Substitutions in a minibinder for a Knr4/Smi1-like protein

The target was a Knr4/Smi1-like domain-containing protein from Bacteroidota.

Target sequence: MKDFENILIENGWKKHIENSENSSLIFEDIEKMIGFKLPDDYSEYVQNFYGGENFIGNEYIILWDLNDLVEYNQDYEIIQNLKNIIGIGGNGGGEFIGIEYLKDSEYRIVLCPLIGMNEKDFMEIGSSFSDFLMRLQLGKNWFK

Starting binder sequence: MKRRYPEELTKKEIDKLADIFERDVKRFERLNGVRLSDEEVIERIAQGLGAAVYYYLTPEEFEELIRRVKEKRR

The predicted pose of the binder on its target:
């Protein structure tokens, strides 16, 4: 099993020097806002890494900081327009990367336009946060 | 090829897209401790739009987008 943290570090993401208890409170607020628990692998990432942006494989990836998740999701109206999803970043081209809750603690990672937001336009780009990063590291593109 | 944005963007939609790109640029500038020139901002936006194969803006939409991004950066 590949360590998704190594993928991020190899592509320039930086870990926190020290964890903060405030992360738990922010995390609870996020889960209250979205109505579902975040998956464990993303939760591990977002609590232990600063946000960042870079190419991973052939695609440009922006991942937001934990402290910015509520603001981005509200300002882009992601929660307002869509259900069972949270935006976690983007591709630099006007689309957001989201975690969609499916059911029974199952998730997928999707790409969706920020303008004209609709579930019909979700494109699956991973079966988990870890899988999403692994697909990119292996050179997969959004449309393959 | 299929345009993933609405077929015709309203001015409100162009303004929202400008907010999105301005925020992306501001974030990049903060993370890297730099200030991008207008030309670098335009190039970055064009590259982002082009990387999303199904995104087309008309020249008029692109010009309006860039104008609004520049205004928001002031």
């Amino acid at each position: 099993m590949k360590d998704f943290e190594n993928i991020l570090i190899e592509n320039g993401w930086k870990k926190h020097i020290e964890n903060s208890e405030n992360s738990s409170l922010i995390f609870e607020d996020i889960e209250k806002m979205i109505g579902f628990k975040l998956p464990d692998d993303y939760s591990e990432y977002v609590q232990n890494f600063y946000g960042g942006e870079n190419f991973i494989g052939n695609e440009y990836i922006i991942l937001w900081d934990l402290n910015d998740l509520v603001e981005y999701n509200q300002d882009y109206e992601i929660i307002q327009n869509l259900k069972n999803i949270i935006g976690i970043g983007g591709n630099g081209g006007g689309e957001f990367i989201g975690i969609e809750y499916l059911k029974d603690s199952e998730y997928r990672i999707v790409l969706c336009p920020l303008i004209g937001m609709n579930e019909k336009d979700f494109m699956e780009i991973g079966s988990s946060f870890s899988d999403f990063l692994m697909r990119l590291q292996l050179g997969k593109n959004w449309f393959k | 090829m299929k345009r993933r944005y609405p077929e015709e963007l309203t001015k409100k939609e162009i303004d929202k897209l400008a907010d999105i790109f301005e925020r992306d640029v501001k974030r990049f500038e903060r993370l890297n401790g730099v200030r991008l020139s207008d030309e670098e901002v335009i190039e970055r936006i064009a590259q982002g739009l082009g990387a999303a194969v199904y995104y087309y803006l008309t020249p008029e939409e692109f010009e309006e987008l860039i104008r609004r991004v520049k205004e928001k950066r002031r």

All structures and outcomes described here were predicted by a model, and none has been verified by measurement.

The first round, with the starting design as the reference, combined E13V, D24L and R27S in the binder's first helix. E13 had rested against target I115, and D24 had grazed target I62, Y76 and G92. R27 had formed a salt bridge with target E53 and hydrogen bonds to the backbone of G52 and L63. The variant was a far poorer predicted binder and was dropped. It had no reliable pose, so the loss could not be traced to any one substitution.

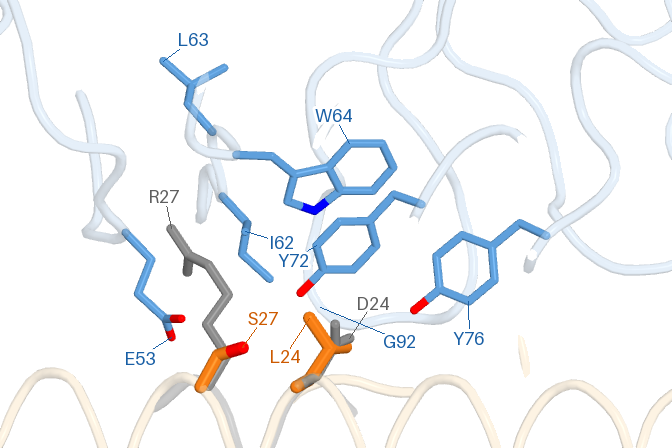
R27S and D24L overlaid on the earlier pose near target E53, L63 and Y76, with old side chains gray, new ones orange and target residues blue. In every panel, a dashed line is a polar contact in that particular model; the text follows the consensus of the predictions, so the two can differ.

Round 2 made L17Y, at a first-helix leucine that lay against target I115. This was expected to hurt greatly, and the reference stood. The model could not place the variant with confidence; a tyrosine may have been too bulky or too polar for this hydrophobic contact.

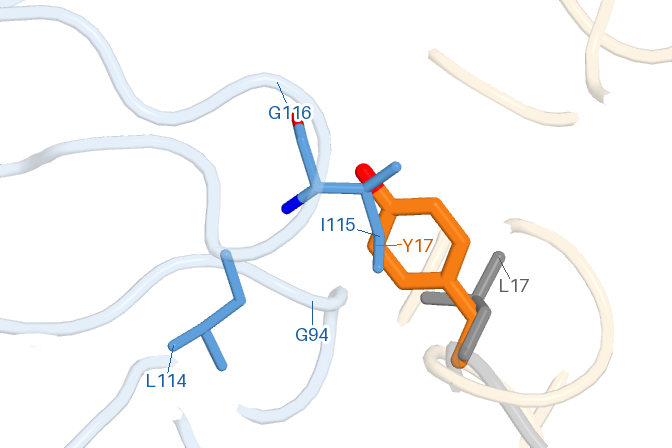
L17Y overlaid on the earlier pose near target L114, I115 and G116.

In round 3, K26R replaced a first-helix lysine that had no lasting contact with the target. Predicted binding was essentially unchanged, and the substitution was not kept. The arginine preserved the charge and likewise found no partner.

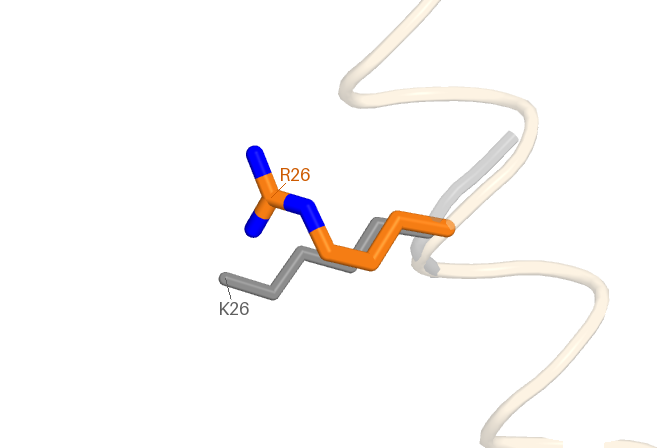
K26R, with no target residue close enough to be drawn.

Round 4 introduced A52S in the loop after the binder's second helix, where the alanine had only brushed target E95. The variant was predicted to bind better and became the reference. The serine formed a hydrogen bond with E95, while binder V53 gained a backbone hydrogen bond to the same glutamate and settled against target L111 and M123. Binder R4 gave up its contacts with target E95, P113 and D121. A small hydroxyl donor suits a carboxylate, and it probably helped seat the whole loop there.

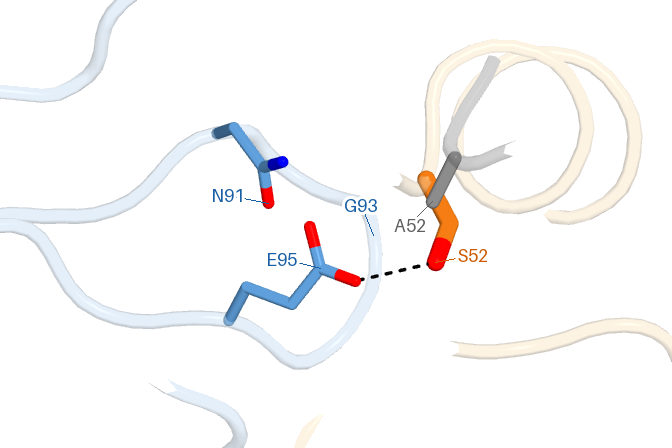
A52S beside target N91, G93 and E95.

Round 5 brought together Y5Q, R44Q and Y55F. Y5, in the binder's N-terminal loop, had lain against target P113 and G116, bonding to the latter's backbone, and R44 in the second helix had paired with target E53. Loop residue Y55 had contacted target G94, E95, P113 and I115 and hydrogen-bonded to the backbone of G94, L114 and I115. The set was expected neither to help nor to hurt, and was left behind. Both glutamines lost touch with the target, and F55 lacked the hydrogen bonds but still covered G94, P113 and I115. Binder L31 reached target E53, and S52 bonded to the backbone of target G93. Either the lost contacts mattered little or these gains offset them.

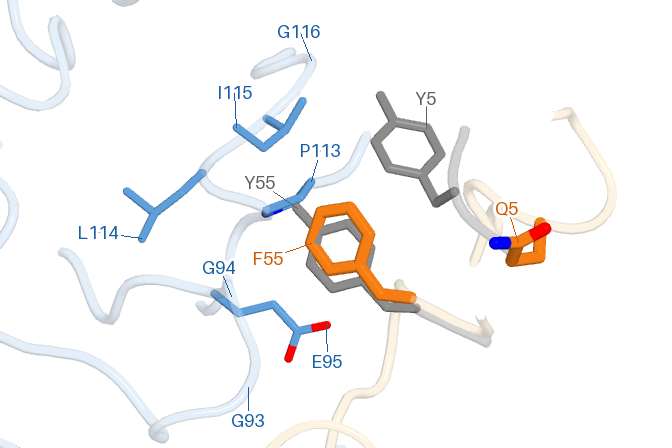
Y55F and Y5Q near target G94, P113, I115 and G116.

Round 6 replaced the same two tyrosines through Y5L and Y55V, and added G48Y at a second-helix glycine that had skimmed target G92 and G93. Predicted binding was much worse, so the reference remained. L5 made no lasting contact, V55 hardly reached the target, and binder Y54 came away from target D121. Y48 bonded to target E53 and met Y60 and G92, with further polar contacts appearing elsewhere. Since Y5 had been replaced without net cost before, the likelier causes were the missing ring at 55 or the added bulk at 48.

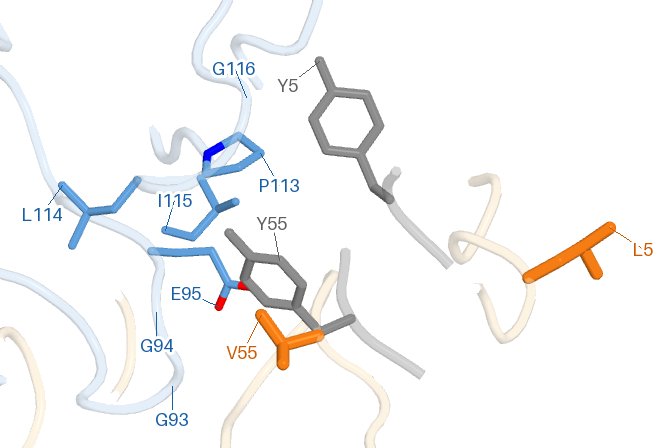
Y55V and Y5L near target G94, E95, P113 and I115.

Round 7 applied R44K to the binder arginine paired with target E53. The variant was a comparable predicted binder and was not adopted. Lysine kept the salt bridge, apparently supplying the positive charge equally well.

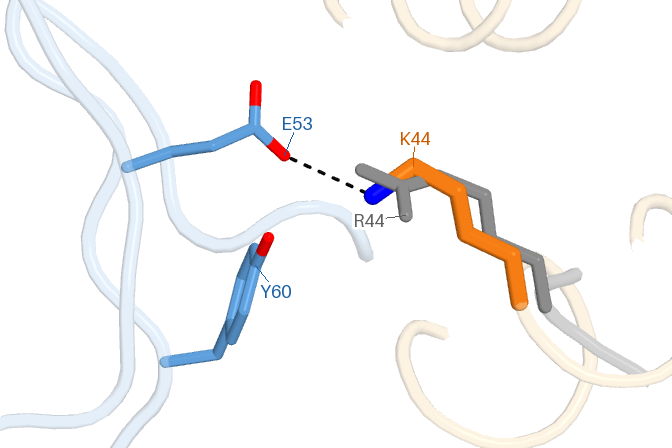
R44K beside target E53 and Y60.

In round 8, M1D changed the binder's first residue, which had glanced off target F143. It made no appreciable difference to predicted binding and was set aside. The aspartate had no stable contact, suggesting that the tip of the chain contributed little.

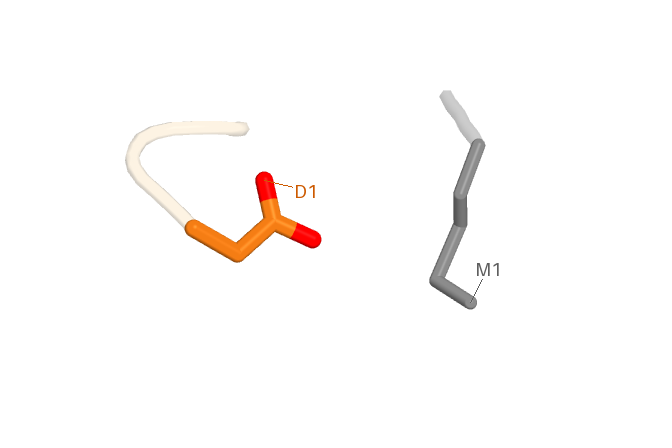
M1D, with the old binder overlaid on the new pose and no target residue close enough to be drawn.

Round 9 combined Y5K, P6I and F62Y. Binder Y5 had contacted target P113 and G116, whereas neighbouring P6 and third-helix F62 had no steady partners in the reference. The result was a better predicted binder, and all three substitutions joined A52S in the new reference. K5 and Y62 made no lasting contacts, but I6 lay against target P113. Binder R4 gained a salt bridge with target D121 and a hydrogen bond to the backbone of G116. The N-terminal loop may have found a better fit, although no single substitution could be credited.

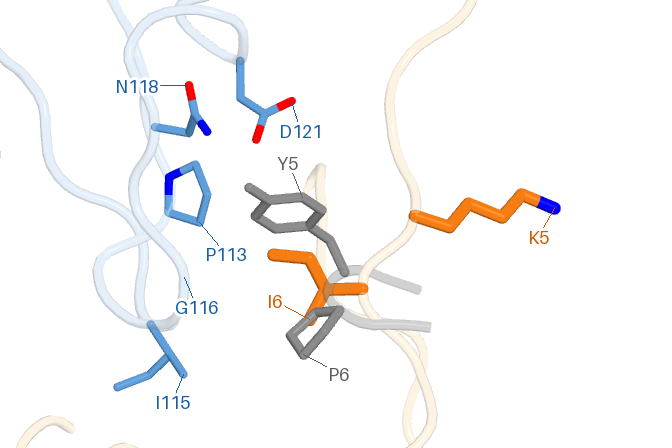
Y5K and P6I near target P113, G116 and D121.

Round 10 tried R4Y, K16L and F21H. Binder R4 had held target D121 and G116, while in the first helix K16 had leaned on target I115 and F21 on G93. Together they were expected to hurt, and they were discarded. L16 and H21 kept the same partners, but Y4 rested on target D121 and M123 without the salt bridge or hydrogen bond. Losing that charge pair was a plausible cause, though the more polar ring at 21 or the change at 16 could also have contributed.

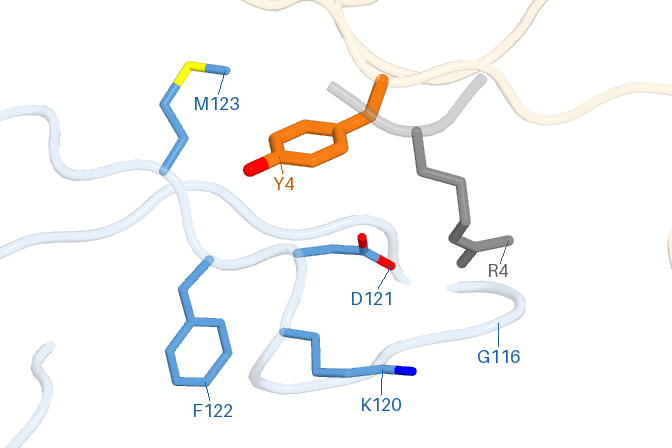
R4Y near target G116, D121 and M123.

The substitutions of round 11 were I20K, Q47F and G48N. First-helix I20 had nestled against target Y76, L114 and I115; in the second helix, Q47 had touched target F55 and G48 had sat just within reach of G92 and G93. This variant was predicted to bind far worse and was not retained. K20 lost I115, and binder R4 let go of target G116 and D121. F47 added target Y60, N48 pressed on G92, and polar contacts formed elsewhere. A charge in a hydrophobic patch was a likely liability, as was a side chain at 48, but their effects were not separated.

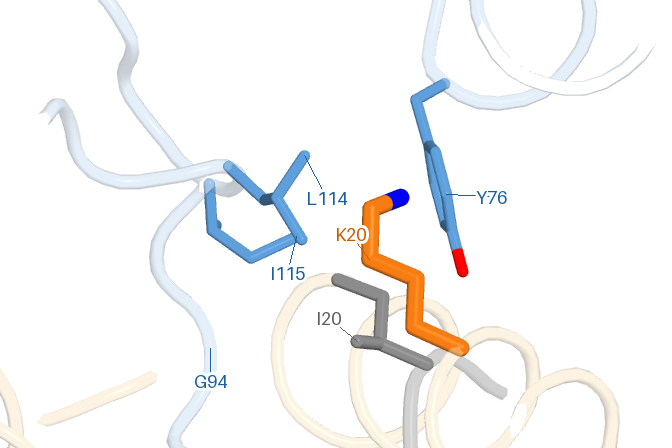
I20K beside target Y76, L114 and I115.

Round 12 made R27Y, at the binder arginine that paired with target E53 and bonded to the backbone of L63. Predicted binding stayed about level, and so the reference was kept. The tyrosine lay against target I62 and W64 and bonded to the backbone of L63 and D65. Binder R30 gained a salt bridge with target D68, and L31 met target G52. These contacts seemed to make up for the lost charge pair.

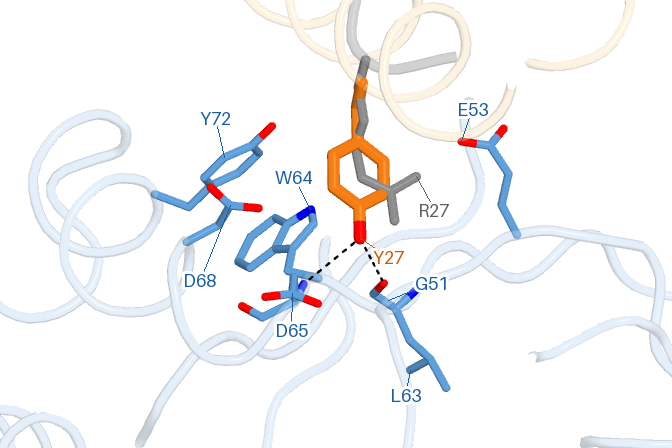
R27Y near target E53, L63, W64 and D65.

Round 13 rewrote the loop after the second helix with S52F, V53I and Y54R. All three original residues had hydrogen-bonded to target E95, the latter two through their backbones. V53 had also contacted target L111, M123 and W142, and Y54 had spread across L111, C112, P113 and D121. A far poorer predicted binder resulted, and it was dropped. No dependable pose emerged. Removing the serine hydroxyl, adding bulk or putting a charge on a largely nonpolar surface could each have unseated the loop.

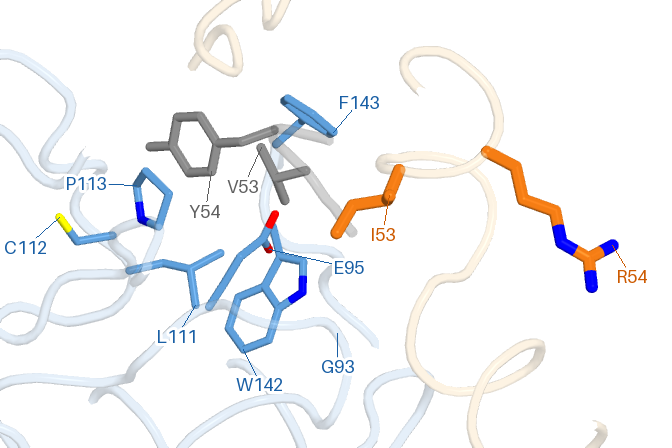
Y54R and V53I overlaid on the earlier pose near target E95, L111, P113 and W142.

In round 14, R3M replaced an N-terminal loop arginine with no regular target partner. The variant was predicted to bind about as well as the reference and did not replace it. The methionine reached target M123, but this contact was perhaps too peripheral to matter.

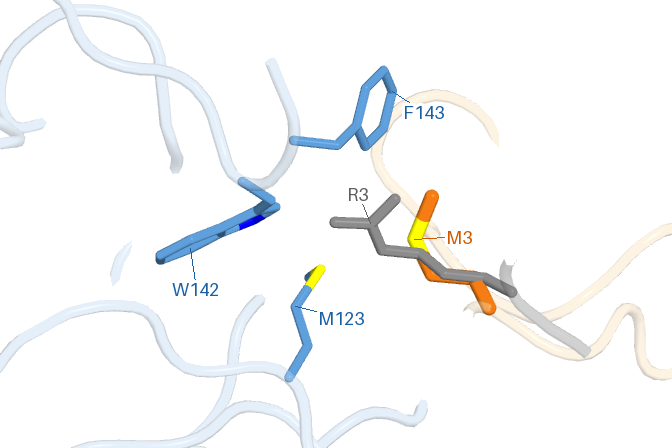
R3M near target M123, W142 and F143.

Round 15 grouped E13K, F21Q and A51S. Binder E13 had rested on target I115 and F21 on G93, while A51, ending the second helix, had lightly touched target N91, E95 and W142. The combination was expected to hurt severely and was not carried forward. K13 scarcely reached I115, Q21 bonded to the backbone of target G92, and S51 bonded to target Y60 and N91. Binder R4 lost its bond to target G116 and its packing on D121, and I6 left target P113. The new hydrogen bonds evidently did not compensate, perhaps because the N-terminal loop had loosened.

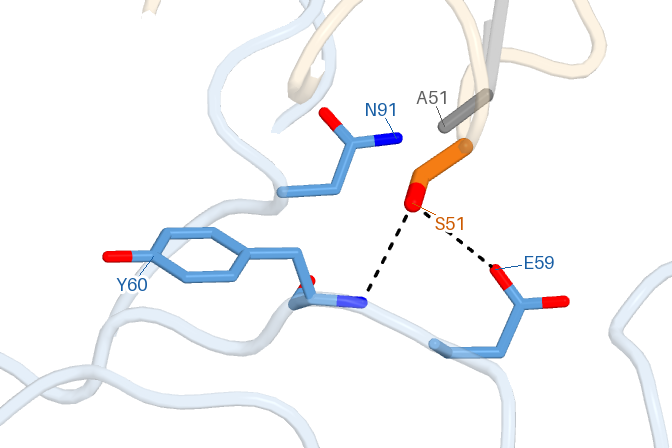
A51S beside target E59, Y60 and N91.

Round 16 tested E13K alone, reversing the charge of the binder residue next to target I115. Predicted binding was again far worse, and the reference stood. The variant had no trustworthy pose, so this substitution could have sufficed for the preceding loss. Contact with I115 did not explain such sensitivity; the glutamate may have helped organize the binder's own basic N-terminal region.

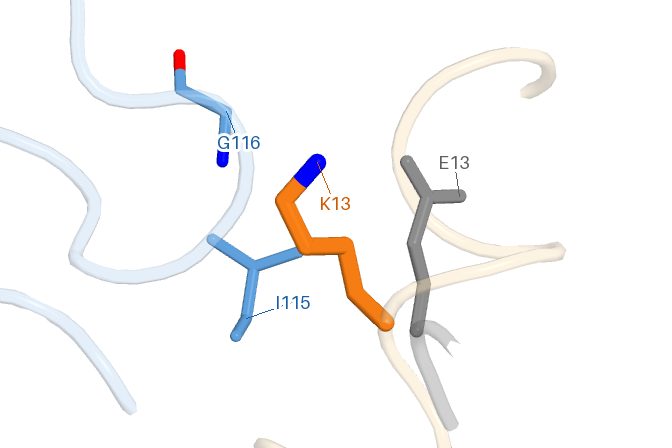
E13K overlaid on the earlier pose near target I115 and G116.

The best design overall came from round 9 and carried Y5K, P6I, A52S and F62Y. It was a far better predicted binder than the starting design, with a confidently modelled interface.

Final binder sequence: MKRRKIEELTKKEIDKLADIFERDVKRFERLNGVRLSDEEVIERIAQGLGASVYYYLTPEEYEELIRRVKEKRR

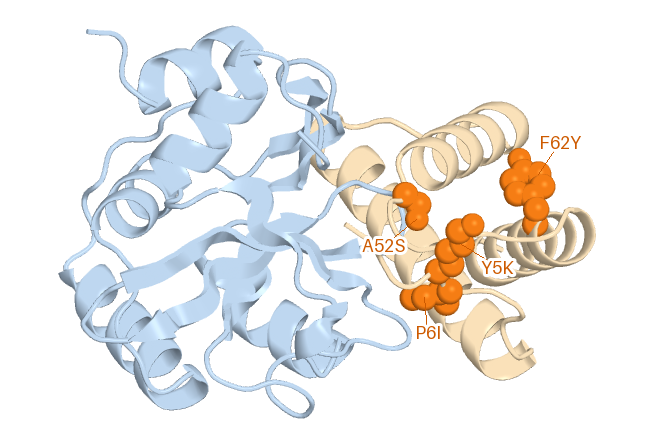
The whole final complex, with the target pale blue, the binder pale orange and side chains differing from the start shown as orange spheres.

The predictions favored a binder that engaged target E95 with a small hydroxyl at 52 and the backbone of 53 and 54, with valine at 53 and aromatic rings at 54 and 55 covering the surface from L111 to I115. They also favored leucine at 17 and isoleucine at 20 against target I115, glutamate at 13, and an N-terminal loop placing R4 at target D121 and I6 on P113. Binder R23 paired with target E71 and D75 but was never varied. The side facing target E53 was more permissive, accepting arginine or tyrosine at 27 and arginine or lysine at 44, and the changes at 1, 3 and 26 mattered little.

The clearest things to avoid were lysine at 13 and tyrosine at 17, each predicted to be very damaging alone. Evidence from combined substitutions also argued, less firmly, against a charge at 20 or 54, a polar residue at 21, bulk at 48 or 52, and loss of the arginine at 4 or the ring at 55.